# Designing a minibinder for a Knr4/Smi1-like domain-containing protein

Target, a Knr4/Smi1-like domain-containing protein: MNNLNINNIQKHYSIVFPHEYLEFQRKTDGQAFDMIENGEVIDWEIRFSALDDQFIANNINLVDDVNPDPSRIIPFAWSVSSGNNYLLDYRKNSESPAVLVMDHEEAMVREDAESESETPEEAQQLLEENVREIADNFNAFIACLKTRPSDPVE

Starting binder: MSKKEREREERRAKVFFGILMNHFTELYKVGRVSEKNYERAKKIYNKPPKNVPTYEELLKFRDRIFFN

In silico complex, binder last:
Amino acid sequence: MNNLNINNIQKHYSIVFPHEYLEFQRKTDGQAFDMIENGEVIDWEIRFSALDDQFIANNINLVDDVNPDPSRIIPFAWSVSSGNNYLLDYRKNSESPAVLVMDHEEAMVREDAESESETPEEAQQLLEENVREIADNFNAFIACLKTRPSDPVE
Amino acid sequence: MSKKEREREERRAKVFFGILMNHFTELYKVGRVSEKNYERAKKIYNKPPKNVPTYEELLKFRDRIFFN
Repeated sequence: MNNLNINNIQKHYSIVFPHEYLEFQRKTDGQAFDMIENGEVIDWEIRFSALDDQFIANNINLVDDVNPDPSRIIPFAWSVSSGNNYLLDYRKNSESPAVLVMDHEEAMVREDAESESETPEEAQQLLEENVREIADNFNAFIACLKTRPSDPVE
Repeated sequence: MSKKEREREERRAKVFFGILMNHFTELYKVGRVSEKNYERAKKIYNKPPKNVPTYEELLKFRDRIFFN
């Protein structure tokens, strides 16, 4: 994990990553997780996006077309089992972002949301349906995770 | 299917394929996907398609790469 890359990402989005997120990434680099709810695995092989020189480009070019607010909602993890993306949402609390989940298989593309809407507010409402809040902050999110054993290489 | 509906499906499939390629790249970095399969995925993604793969074709492609 490279401090220059982290600083560049934070500058690009005008954010400060939560300390607990950065510490978690450092301690668990390369590990995958399962999400547990009520004793059951509800999403498996969740992986954290690398904090490298591709982080911004990957988010801008690939996820922003379905992201309701790309400047304040920052993808940071995703699931092999579901294809879901997990995002930090800085819109309500810039010091303690919430965690959202996006089901990209059902996500409406921005151009389509705009073409189906009469006002910018309606288009924004359609894009907001692409995401759902699942945790108030990062610590609440990782409290639901358990470390997954290493997977075989194909 | 109308022209408008076809264009919507093409946009949806393009975004989905881009997201899949991002996920494949991350899996390759951690050794979850072989170099052979990663290069195969990139070749398919970079095809100058008269047709982008349909959304259903992309789901089957993901399953083949992730779960084989």

Every structure and every effect on binding described here is a computational prediction, not a measurement.

## Helix 1 and helix 3

Round 1 applies R11Y+L59Y+F66H to the template, the best design so far, which for now is the starting binder. R11 forms salt bridges with the target's E111 and D112, F66 rests on the target's V80, and L59 has no steady contact. Does this variant enhance binding?

Result: No, predicted binding falls sharply, and no reliable pose emerges. Losing a positive charge beside two carboxylates is a plausible cause, though the edits cannot be separated.

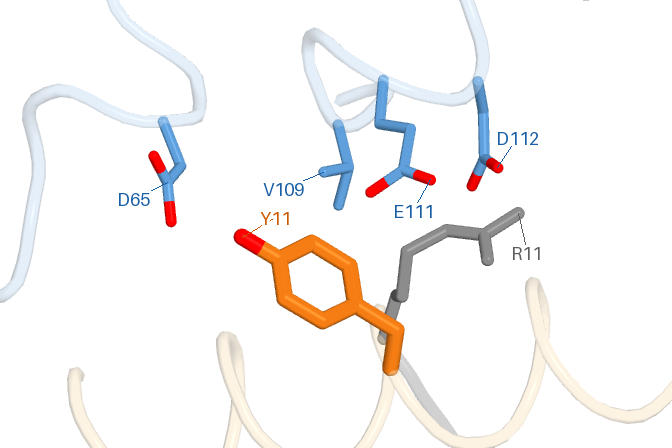
R11Y overlaid on the template's pose near the target's E111 and D112, with the old side chain gray, the new one orange and target residues blue. In every panel, a dashed line is a polar contact in that particular model; some don't hold up in repeat predictions, and the text doesn't count them.

Round 2 tries R8Y+Y55W+R62Y. R8 pairs with the target's E116, Y55 lies against its E105, and R62 grazes its S82 and G83. What happens to binding?

Result: It likely drops steeply. The binder cannot be placed with confidence, perhaps because aromatic rings replace arginines facing an acidic target.

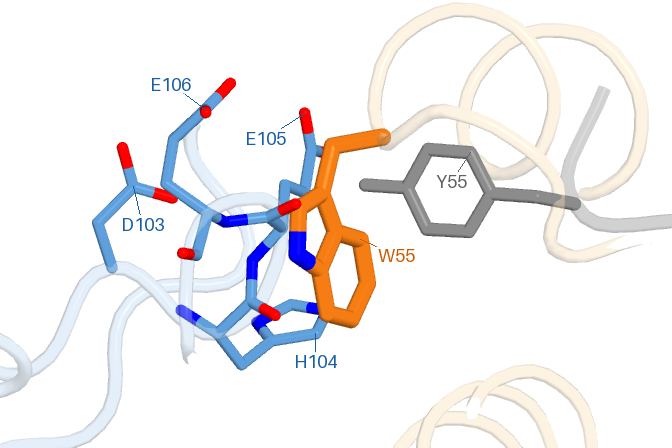
Y55W overlaid on the template's pose, beside the target's H104 and E105.

Round 3 makes R11Q+E26D+Y55D. R11 pairs with the target's E111 and D112, E26 leans on its W78, and Y55 meets its E105. Can you tell whether binding changes?

Result: It seems to weaken greatly, leaving the pose uncertain. Glutamine cannot form salt bridges, and D55 may repel the target's E105.

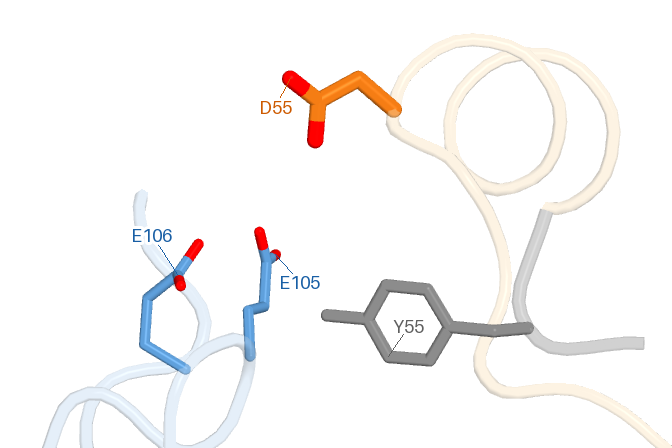
Y55D overlaid on the template's pose, beside the target's E105 and E106.

Round 4 introduces P53E+F61L+R64E, at helix 3 positions with no steady target contact. Is this deleterious to binding?

Result: No, it is predicted to be highly advantageous, and the variant becomes the template. The new side chains also make no steady contact. Elsewhere, L27 gains the target's V80, E26 no longer sits close to the like-charged target D52, and H23 loses a hydrogen bond to the target's N85. These shifts do not clearly explain the gain; the binder's own fold may be responsible.

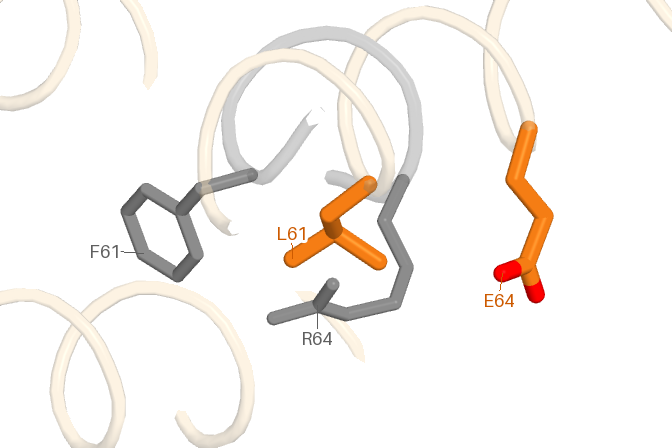
R64E and F61L, with no target residue close enough to draw.

## The middle of helix 1 and its surroundings

Round 5 adds V15I+N37E+P49G. V15 touches the target's V66, N37 hydrogen-bonds to the backbone of its E154, and P49 has no steady contact. Does this variant enhance binding?

Result: Yes, predicted binding improves, and this template now carries the edits of rounds 4 and 5. I15 reaches the target's D65 as well as V66, while H23 and R62 gain its V80. E37 and G49 have no steady partner. Isoleucine's extra carbon may fill the site better, but no variant isolates it.

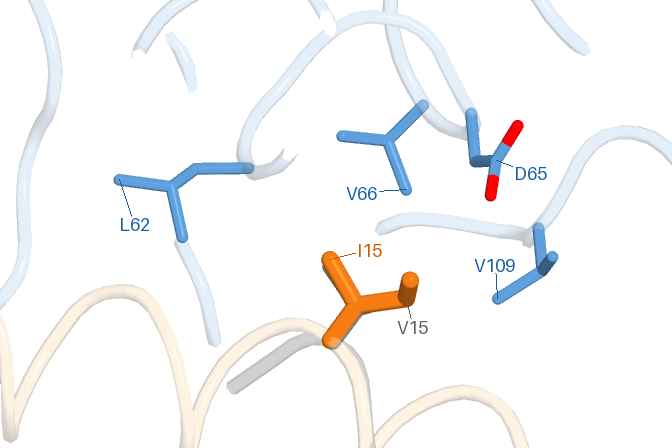
V15I among the target's L62, D65, V66 and V109.

Round 6 tests F16S+V30Y+F66K. F16 nestles among the target's V66, H104 and A107, V30 grazes its R47, and F66 covers its E45 and V80. What happens to binding?

Result: It likely goes far down. S16 hydrogen-bonds to the target's H104, but Y30 and K66 make only glancing contacts. One hydrogen bond probably cannot repay the loss of two buried rings.

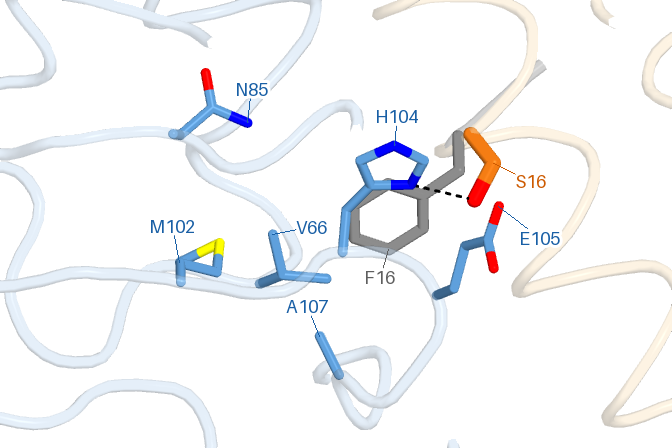
F16S beside the target's V66, H104 and A107.

Round 7 brings K14R+N22Y+H23R. K14 has no steady partner, N22 touches the target's L62, and H23 sits on its W78 and V80. Is binding affected?

Result: It seems so: predicted binding weakens. Y22 adds the target's N58, and R23 hydrogen-bonds to its N85 but leaves its V80. A compact ring may suit this nonpolar spot better than a long, charged chain.

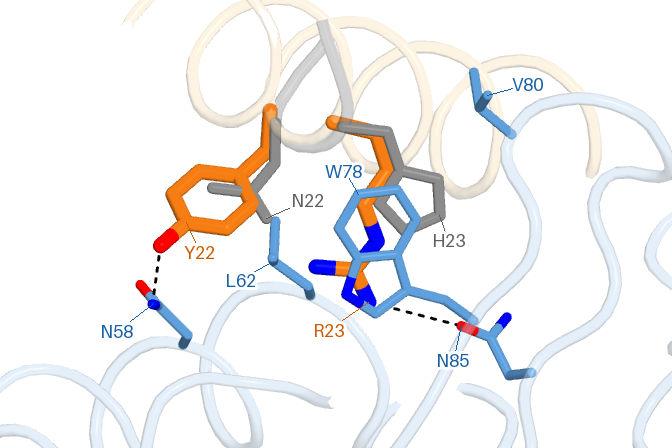
H23R and N22Y near the target's N58, L62, W78, V80 and N85.

Round 8 makes F16L+Y45F+R62F. F16 contacts the target's V66, H104 and A107, Y45 has no steady contact, and R62 hydrogen-bonds to the backbone of the target's V80 and S81. Is this deleterious?

Result: Yes, predicted binding declines. L16 keeps only the target's H104, and F62 touches its V80 without the hydrogen bonds. Being hydrophobic is apparently not enough at these positions.

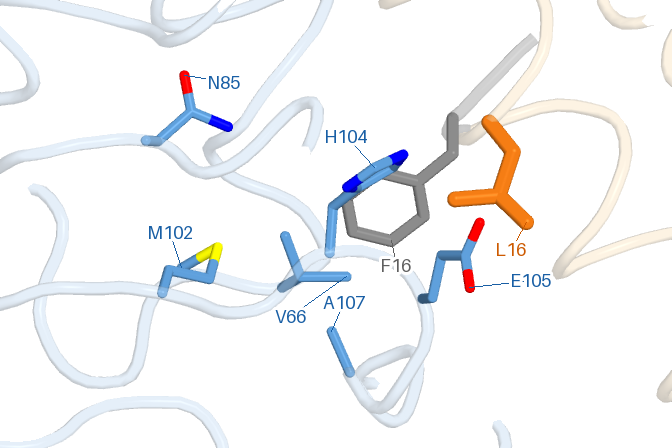
F16L beside the target's V66, H104 and A107.

Round 9 tries R11Q+I19Y+L20M. R11 pairs with the target's E111 and D112, I19 rests on its L62, and L20 skims its V80. Does this variant enhance binding?

Result: No, modelled binding is much poorer, and the pose shifts. Y19 gains a hydrogen bond to the target's G83 backbone, but Q11 and M20 barely reach the target, and I15 and F16 both leave its V66. The new contacts probably cannot offset the lost salt bridges and packing.

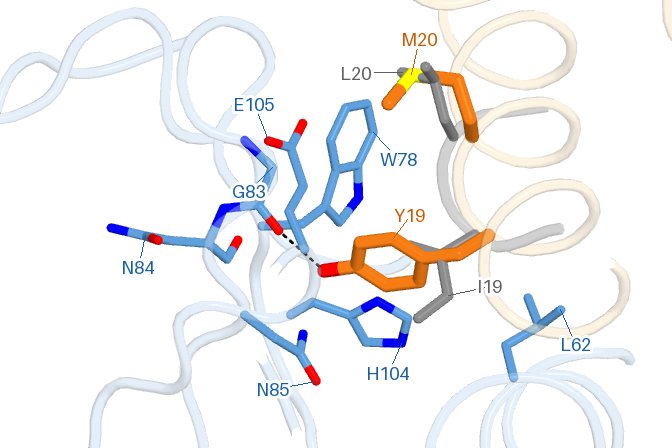
I19Y and L20M near the target's L62, G83, H104 and E105.

Round 10 tests I15Y+L27W+R32H. I15 lies on the target's D65 and V66, L27 on its R47, W78 and V80, and R32 pairs with its E45. What happens to binding?

Result: It likely falls a long way. Each new residue makes a hydrogen bond, yet the binder shifts, F16 loses the target's V66 and A107, and H23 loses its V80. The larger rings may push their neighbours out of place.

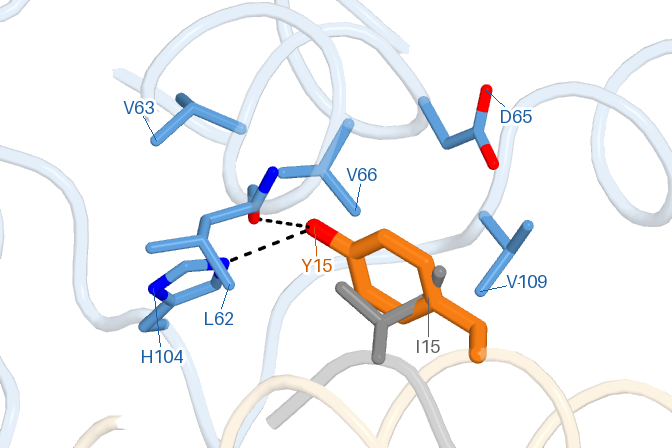
I15Y among the target's L62, D65, V66 and V109.

## The two ends of helix 1 and nearby contacts

Round 11 applies R11H+R12L+H23K. R11 pairs with the target's E111 and D112, R12 hydrogen-bonds to its H104 backbone, and H23 contacts its W78 and V80. Would you expect binding to change?

Result: It appears to weaken severely, with no dependable pose. Histidine is short and mostly neutral, and leucine's side chain cannot hydrogen-bond, so both arginine anchors are probably lost.

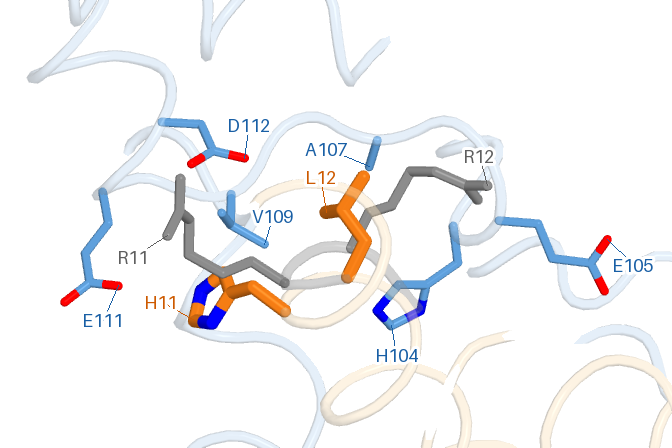
R11H and R12L near the target's H104, E105, E111 and D112.

Round 12 makes E26D+L27I+R62N. E26 and L27 share the target's W78, L27 also touches its R47 and V80, and R62 grips its V80 and S81. Is this deleterious?

Result: Yes, strongly so in the prediction. I27 keeps only the target's W78, while D26 and N62 scarcely make contact. Reach and branching seem to matter even when the chemistry is similar.

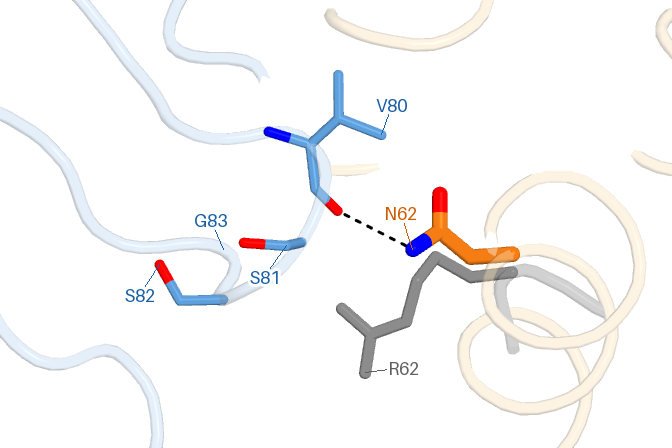
R62N beside the target's V80, S81, S82 and G83.

Round 13 tries R11H+L27Y+Y55R. R11 pairs with the target's E111 and D112, L27 sits on its R47, W78 and V80, and Y55 hydrogen-bonds to its H104. Does this variant enhance binding?

Result: No, predicted binding is far weaker and the placement is unreliable. An arginine at 55 apparently cannot make up for losing R11, though Y27 may also crowd its site.

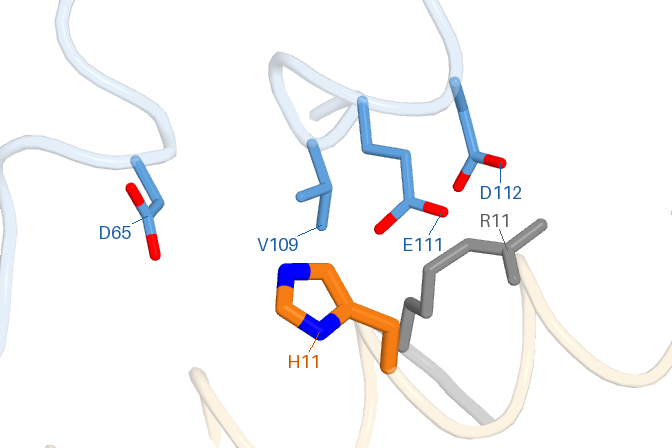
R11H overlaid on the template's pose, near the target's E111 and D112.

Round 14 tests R8E+R11F+F16I. R8 and R11 pair with the target's E116, E111 and D112, and F16 fits against its V66, H104 and A107. What happens to binding?

Result: It likely plunges, and no trustworthy pose remains. E8 would face like charges, and F11 offers the acidic patch no counter-charge.

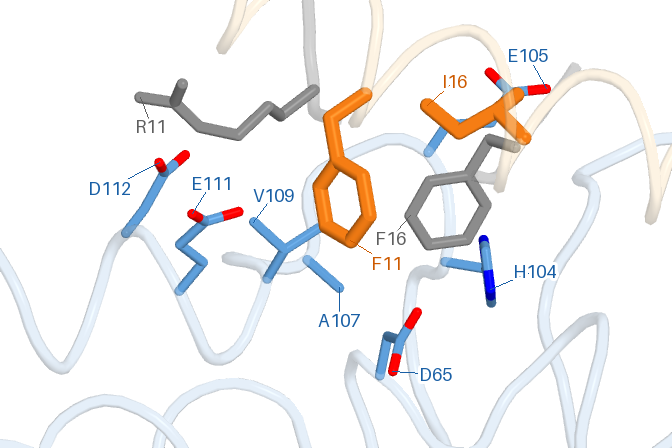
R11F and F16I near the target's H104, A107, E111 and D112.

Round 15 introduces I15M+I19M+E26N. I15 contacts the target's D65 and V66, I19 its L62, and E26 its W78. Can you tell whether binding is affected?

Result: It seems to be, with a large predicted loss. M15 keeps both partners, but M19 and N26 only brush the surface. Flexible methionine may seat less firmly at 19, and asparagine, like aspartate, looks too short at 26.

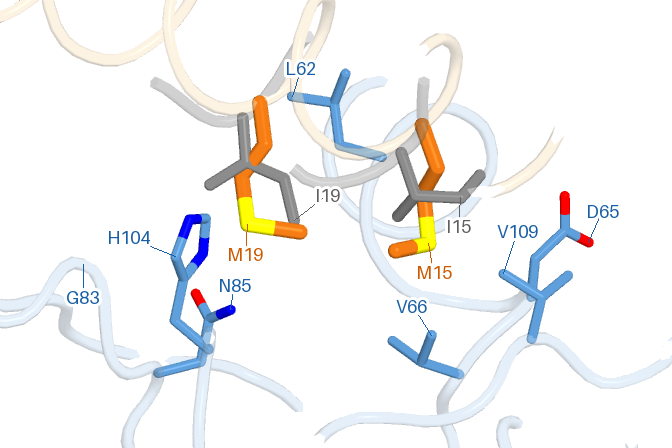
I15M and I19M near the target's L62, D65 and V66.

Round 16 makes R12H+F16W+F66R. R12 bonds to the target's H104 backbone, F16 touches its V66, H104 and A107, and F66 lies on its E45 and V80. Is this deleterious?

Result: Yes, predicted binding suffers badly. H12 makes only faint contact, W16 keeps just the target's H104, and R66 moves to its S81. With smaller and larger replacements both losing partners, position 16 appears to select for shape.

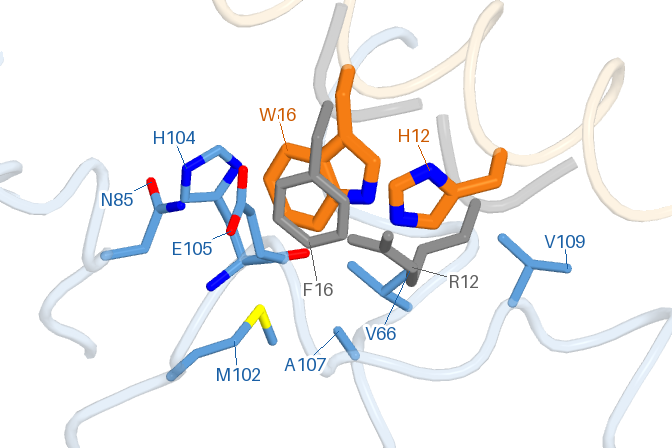
F16W and R12H near the target's V66, H104, E105 and A107.

Round 17 tries R11V+R12Y+R32K. R11 pairs with the target's E111 and D112, R12 bonds to its H104 backbone, and R32 pairs with its E45. Does this variant enhance binding?

Result: No, predicted binding drops heavily and the pose is unresolved. K32 keeps its charge, so the two arginines lost from helix 1 are the likelier cause.

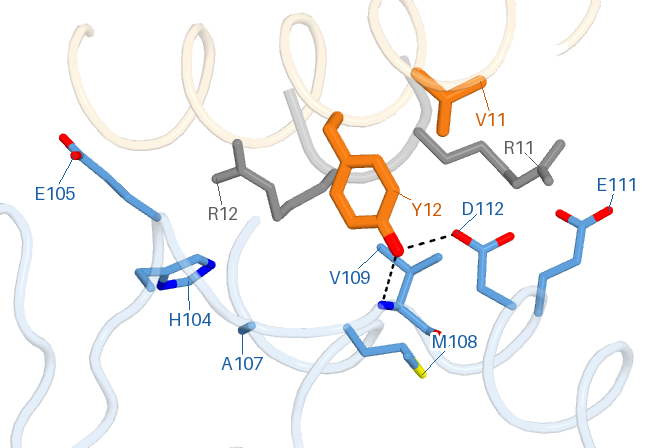
R12Y and R11V near the target's H104, E105, E111 and D112.

## What the target wants

The best design is the template from round 5, carrying V15I+N37E+P49G+P53E+F61L+R64E. It has a confidently modelled interface and is predicted to bind far better than the start.

Final binder: MSKKEREREERRAKIFFGILMNHFTELYKVGRVSEKEYERAKKIYNKPGKNVETYEELLKLRDEIFFN

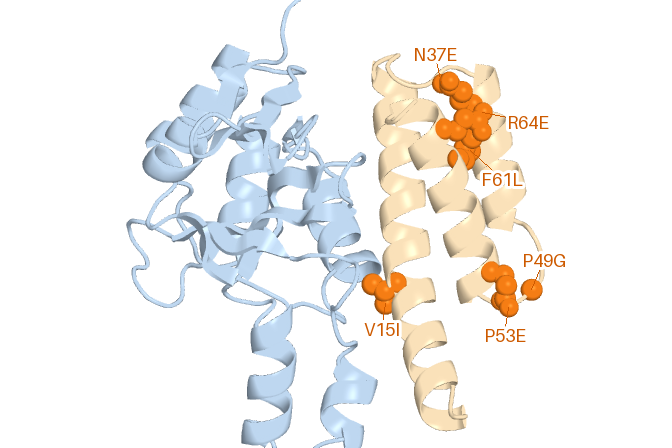
The final complex, with the target pale blue, the binder pale orange and the side chains that differ from the start as orange spheres.

Because edits always came in groups, preferences at single positions are inferences. The predictions favor arginines at binder positions 8 and 11, facing the target's E111, D112 and E116, and at 12, reaching its H104 backbone. Every variant that replaces R11 fares far worse.

Along helix 1, they favor closely fitted side chains: I15 and F16 at the target's V66, I19 on its L62, and H23, L27 and the long E26 around its W78. Beyond that helix, binder R32 pairs with the target's E45, Y55 hydrogen-bonds to its H104, R62 holds the backbone of its V80 and S81, and F66 covers its V80.

The predictions argue against removing those arginines, shortening side chains that only just reach, putting charge at 23 or 66, and forcing larger rings into fitted sites. The largest predicted gain comes from helix 3 positions with no steady target contact, so such positions are worth exploring while the anchors stay in place.